Side-chain chemistry of a nanobody against a HicB-like antitoxin

The site on the HicB-like antitoxin domain protein from Lentilactobacillus posed a mixed chemical problem. A largely nonpolar helical face lay beside a loop offering backbone hydrogen bonds and strands bearing aromatic and charged side chains. A binder had to cover the nonpolar surface while accommodating charges of both signs. All structures and binding effects described here were predicted by computation rather than measured.

Target sequence: MNLSYEVVMNFIEDEGESYYKLTIPLLPGVIAFGATIEEAMADLEGAKEIWLKKCLQDGIRIPEPINEI

Starting nanobody: DVQLVESGGGLVQAGGSLRVSCAASGRTSSIHAIGWFRQAPGKEREFVAAILLRDRSTYYADSVKGRFTISRDSAKNTVYLQMNSLKPEDTAVYYCAAARYFIEFLIIEEGFYDYWGQGTQVTVSS

Residues were numbered sequentially along each chain, not by an antibody scheme. Mutations always refer to the nanobody, whose binding loops are CDR1, CDR2 and CDR3. Each mutant was compared with the parent sequence, meaning the best design up to that point.

1. Arg56Asp + Ile103Val altered a CDR2 arginine that formed salt bridges with target Asp14 and Glu15, and a CDR3 isoleucine resting on target Ala47, Ile50 and Trp51. Engineered into the parent sequence, the pair loosened predicted binding. Asp56 made no lasting contact, while Val103 reached target Val30 but lost Ile50. An acid facing acids and a smaller nonpolar group were both plausible causes.

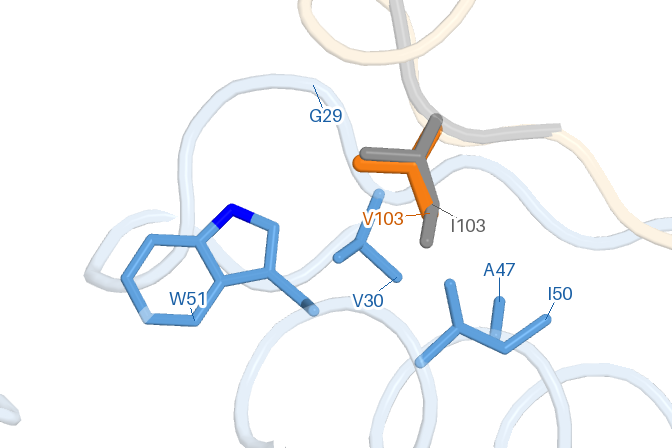
Ile103Val near target Val30, Ala47, Ile50 and Trp51, with the old side chain gray, the new one orange and target residues blue. These views use one predicted model apiece and draw its polar contacts as dashes; some don't hold up in repeat predictions, and the text doesn't count them.

2. Leu52Gln + Phe112Trp replaced a CDR2 leucine lying against target Phe33 and a CDR3 phenylalanine that only grazed target Ile50. Predicted affinity stood below that of the parent sequence. Gln52 still met Phe33, and Trp112 lay against target Ile50 and Lys54, so the contacts did not explain the decline. A polar amide may have suited the aromatic ring less well than leucine.

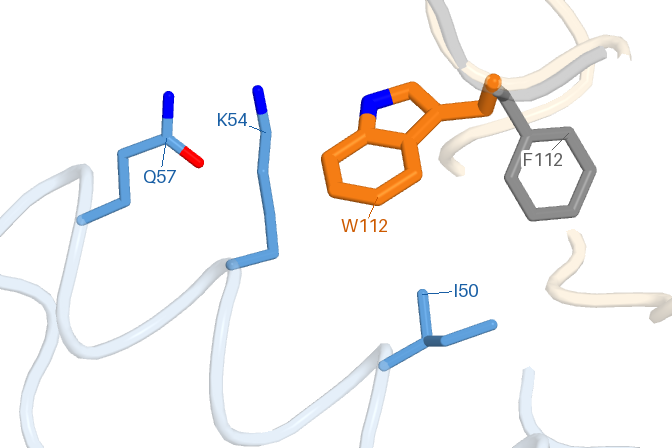
Phe112Trp beside target Ile50, Lys54 and Gln57.

3. Tyr101Phe + Glu109Pro changed two CDR3 residues. The tyrosine had covered Asp43, Gly46, Ala47 and Ile50 of the target helix, and the glutamate had paired with target Lys54. The combination was classed as affinity-reducing in the prediction. The mutant could not be placed reliably on the target, leaving open whether the missing hydroxyl, the missing charge or proline's constrained backbone was responsible.

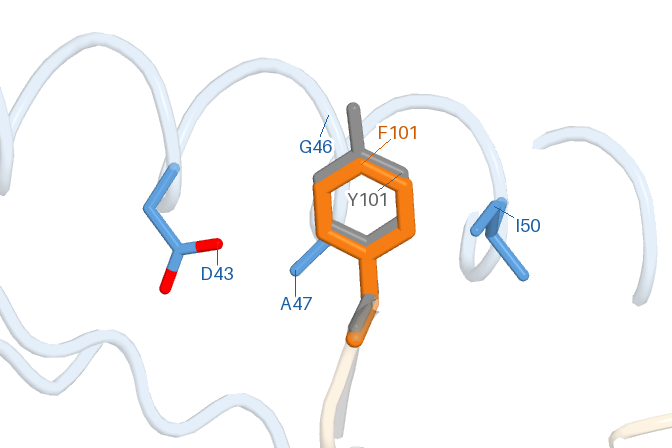
Tyr101Phe with target Asp43, Gly46, Ala47 and Ile50.

4. Glu109Asp shortened the acidic side chain paired with target Lys54. Adding it was expected to make little difference to binding, and the parent sequence was retained. Asp109 kept the salt bridge, probably because the long, flexible lysine could reach a carboxylate at either distance.

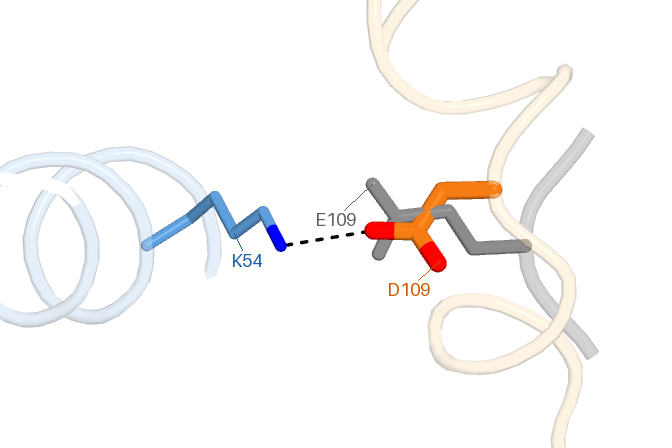
Glu109Asp opposite target Lys54.

5. Ile103Leu moved the branch point of the side chain resting on target Ala47, Ile50 and Trp51. In the model, this mutation loosened binding. Leu103 kept those partners and added target Val30, so no lost contact accounted for the result. Since the residues are isomers, the position seemed sensitive to shape as well as hydrophobicity.

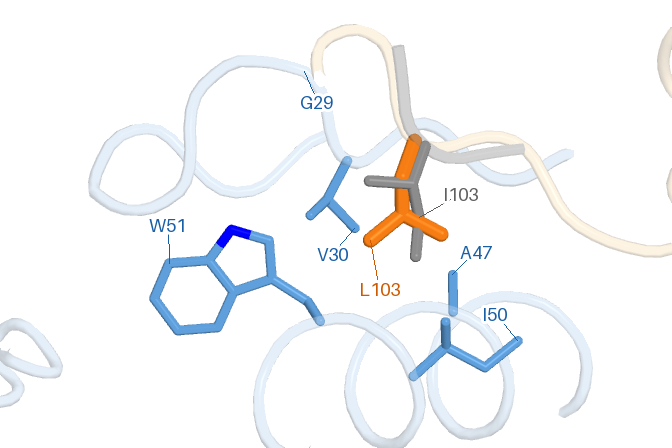
Ile103Leu among target Val30, Ala47, Ile50 and Trp51.

6. Arg54Lys exchanged the CDR2 cation that paired with target Glu17 and lay across target Tyr19 and Phe33. Computed affinity rose above that of the parent sequence, and the mutation was carried forward. The nanobody's Lys54 kept the same partners, while its Ile103 gained contact with target Val30. Lysine's slimmer end may have fitted more easily beside the rings, although the contacts did not establish this.

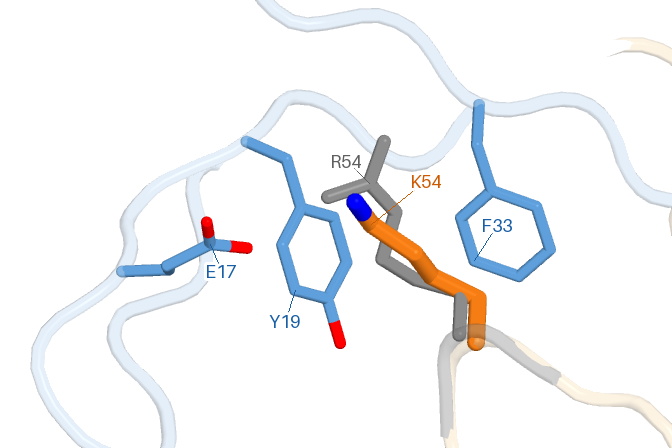
Arg54Lys with target Glu17, Tyr19 and Phe33.

7. Ile103Lys introduced a charge where isoleucine now touched target Val30, Ile50 and Trp51. The prediction marked it as strongly affinity-reducing. No dependable binding geometry emerged. Burying an ammonium group among nonpolar residues would strip it of water without supplying a counter-charge, a likely reason for a penalty larger than leucine's.

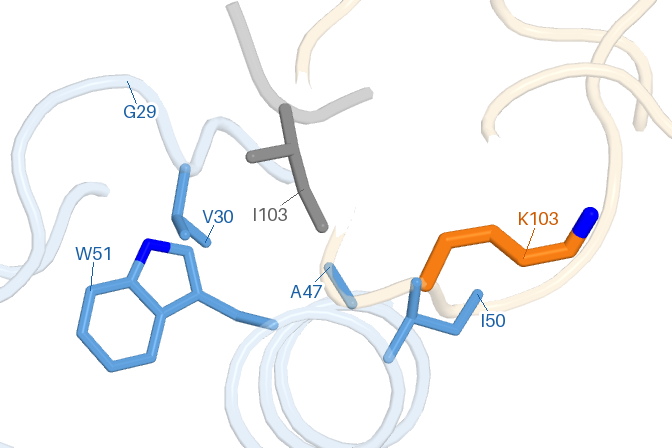
Ile103Lys, laid onto the earlier design's pose, with target Val30, Ala47, Ile50 and Trp51.

8. Phe105Pro replaced the CDR3 aromatic ring lying against target Trp51. Adding it was expected to make binding tighter, and the mutant became the parent sequence. Pro105 still met Trp51, and the nanobody's Leu106 now reached it too, while Ile103 lost target Val30. Proline often stacks well on tryptophan, and its restricted backbone may also have held the loop in a suitable shape.

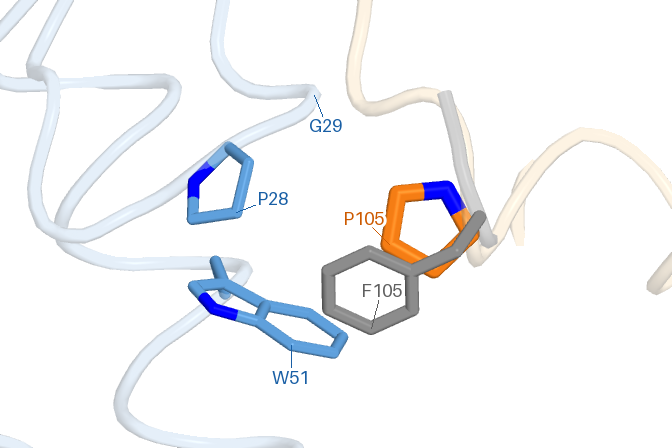
Phe105Pro near target Pro28, Gly29 and Trp51.

9. Arg56Ile + Phe102Trp altered the arginine then paired with target Glu15 and a CDR3 phenylalanine that lay against target Ile31 and shared a backbone hydrogen bond with it. Engineered into the parent sequence, the mutations greatly loosened modelled binding. Ile56 found no stable partner, whereas Trp102 preserved the Ile31 interactions. The nanobody's His32 also ceased to pack against target Asp43, and its Leu106 against target Trp51. The lost charge, the bulkier ring or both may have unsettled the interface.

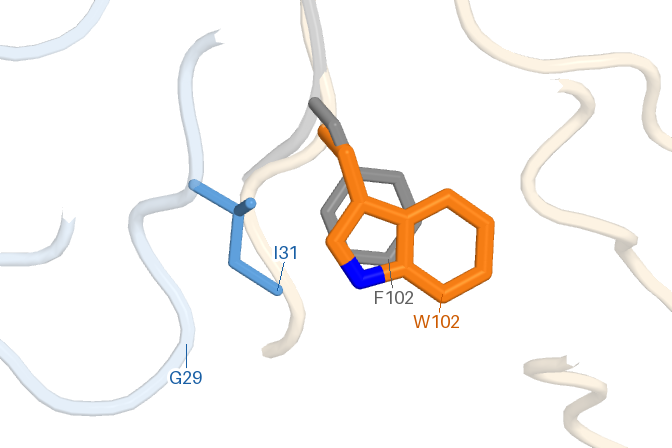
Phe102Trp beside target Gly29 and Ile31.

10. Tyr101Phe + Leu106Gly removed the hydroxyl from the ring covering target Asp43, Gly46, Ala47 and Ile50, and the side chain touching target Trp51 and Lys54. Predicted affinity stood far below that of the parent sequence. The arrangement of the complex was uncertain. Glycine probably sacrificed packing and loop rigidity, but Tyr101Phe had also appeared in mutant 3, so neither mutation could be singled out.

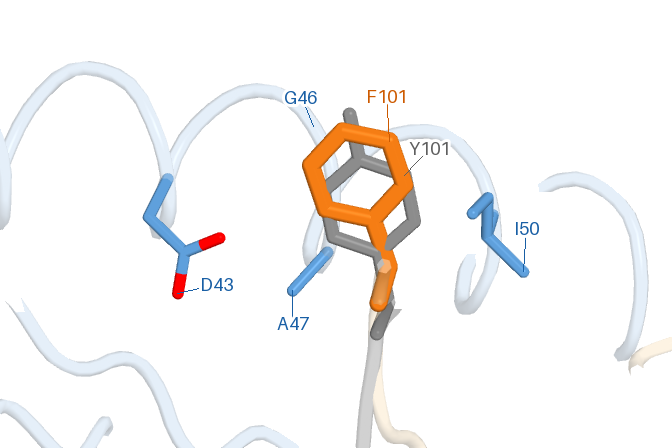
Tyr101Phe against the target's Asp43, Gly46, Ala47 and Ile50.

11. Phe102Leu put an aliphatic group in place of the ring adjoining target Ile31. Its computed effect was strongly affinity-reducing. Leu102 retained the backbone hydrogen bond and packing with Ile31, and also touched target Phe33. In CDR2, however, Leu52 lost Phe33 and Asp55 lost a salt bridge with target Lys21. Phenylalanine's particular shape may therefore have helped seat the neighboring loop.

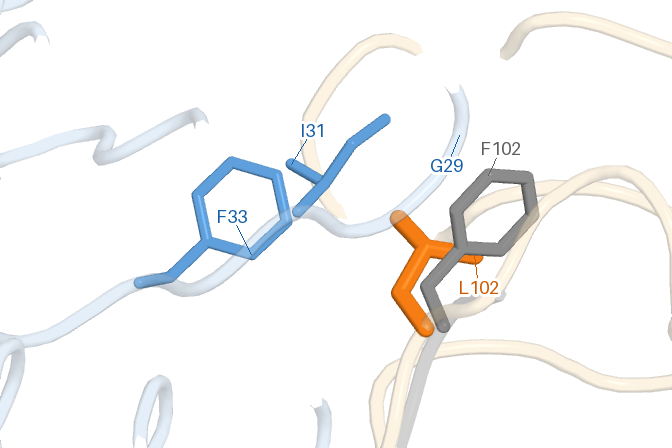
Phe102Leu with target Gly29, Ile31 and Phe33.

12. Glu104His changed the CDR3 residue that rested on target Gly29 and formed a backbone hydrogen bond with it. Adding this mutation was expected to make binding much weaker. His104 kept the hydrogen bond but lost the packing. The rigid ring may have fitted poorly, or the negative charge may have mattered, but the small change in contacts scarcely explained so large an effect.

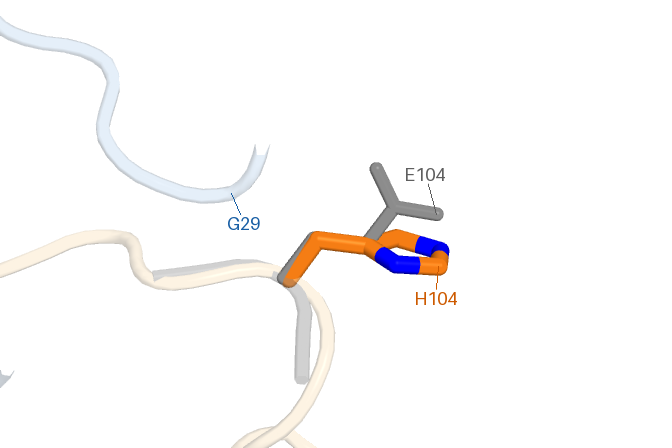
Glu104His next to target Gly29.

13. Lys54Arg + Phe102Tyr restored the original residue facing target Glu17, Tyr19 and Phe33, and added a hydroxyl to the ring beside target Ile31. Together they sharply loosened predicted binding. The model gave no trustworthy placement. Arginine had already proved less favorable than lysine but had allowed a defined complex, suggesting, without isolating it, an additional cost from tyrosine.

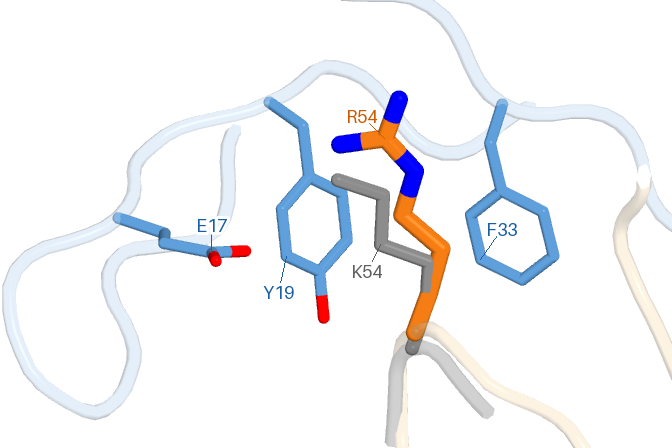
Lys54Arg beside target Glu17, Tyr19 and Phe33.

14. Pro105Gln + Leu106Ile changed adjacent residues that both touched target Trp51, with the leucine also meeting target Lys54. Modelled affinity fell below that of the parent sequence. The replacements kept those partners, and the nanobody's Ile103 regained target Val30, a contact that had thus accompanied both gains and losses. Giving up proline's rigidity or altering the branching next door may have been responsible.

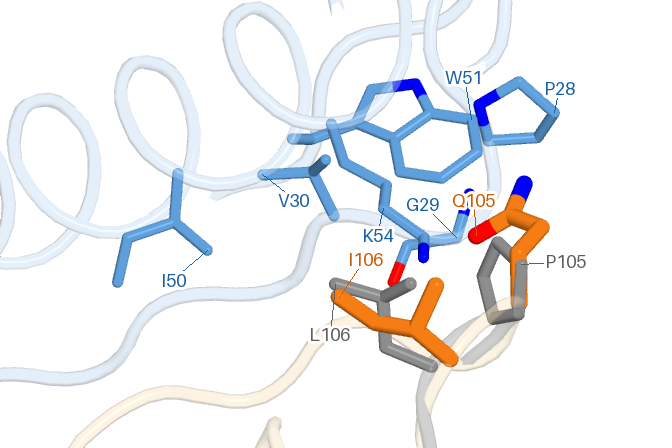
Pro105Gln + Leu106Ile near target Pro28, Ile50, Trp51 and Lys54.

15. Leu52Val + Tyr101Thr shrank the side chain on target Phe33 and the one spanning target Asp43, Gly46, Ala47 and Ile50. The pair was predicted to be strongly affinity-reducing. No bound orientation could be assigned with confidence. The shorter side chains probably left nonpolar surface uncovered, although their separate effects were unresolved.

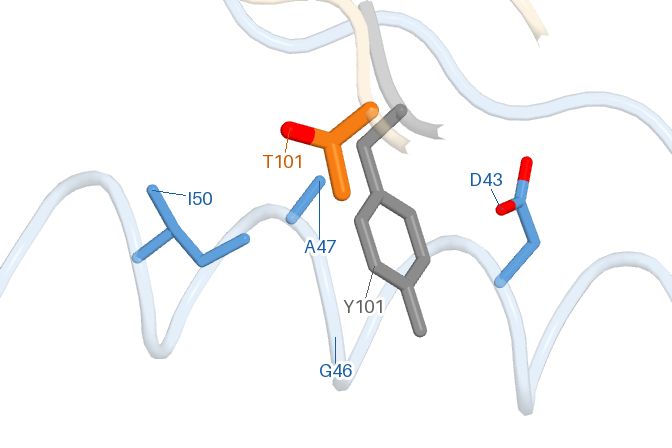
Tyr101Thr with target Asp43, Gly46, Ala47 and Ile50.

16. His32Lys + Asp55Glu altered a CDR1 histidine that touched target Phe33 and Asp43, hydrogen bonding to the latter, and the CDR2 aspartate paired with target Lys21. Adding them was expected to make binding tighter, and both were carried forward. Lys32 formed a salt bridge with Asp43 while still touching Phe33. Glu55 kept the Lys21 salt bridge and also packed against Lys21 and Phe33. A more dependable positive charge and a longer acidic side chain could each have contributed.

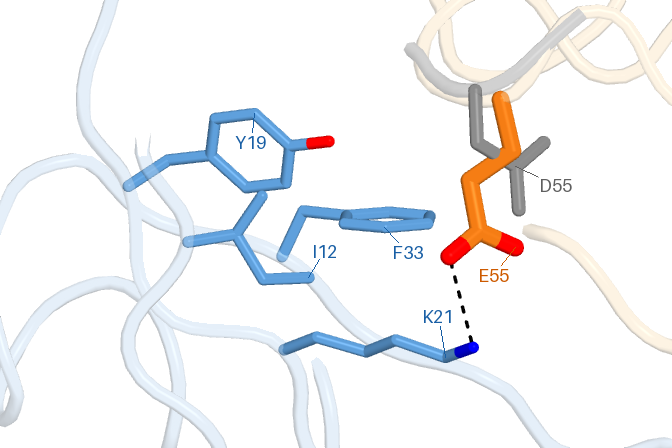
Asp55Glu with target Ile12, Tyr19, Lys21 and Phe33.

The best design overall was mutant 16, carrying His32Lys + Arg54Lys + Asp55Glu + Phe105Pro. Its predicted binding was far better than that of the starting nanobody, and its interface was modelled with confidence.

Final nanobody: DVQLVESGGGLVQAGGSLRVSCAASGRTSSIKAIGWFRQAPGKEREFVAAILLKERSTYYADSVKGRFTISRDSAKNTVYLQMNSLKPEDTAVYYCAAARYFIEPLIIEEGFYDYWGQGTQVTVSS

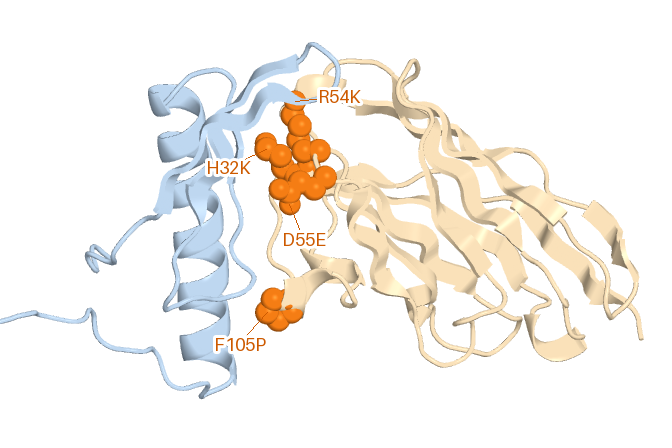
The whole final complex, with the target pale blue, the nanobody pale orange and side chains that differ from the start as orange spheres.

At the center of the site, the predictions favored closely fitting, largely nonpolar CDR3 side chains: Tyr101 over the target helix around Gly46, Ile103 against target Ala47, Ile50 and Trp51, and Pro105 and Leu106 on that same tryptophan. Phe102 and Glu104 bonded through their backbones to target Ile31 and Gly29, yet their side chains also mattered. In CDR2, Leu52 covered target Phe33. The support for Leu52, Tyr101 and Leu106 came only from paired mutations.

Around this center, the predictions favored complementary charge. The nanobody's Lys32 faced target Asp43, its Lys54 faced Glu17, its Glu55 faced Lys21 and its Arg56 faced Asp14 and Glu15, while either acid at position 109 served target Lys54. They argued against charge or altered branching at position 103, leucine at 102 and histidine at 104 and, less directly, against larger rings at 102 or removing the cation at 56. Additional contacts did not reliably improve predicted binding, which appeared to depend more on the shape and charge of each side chain.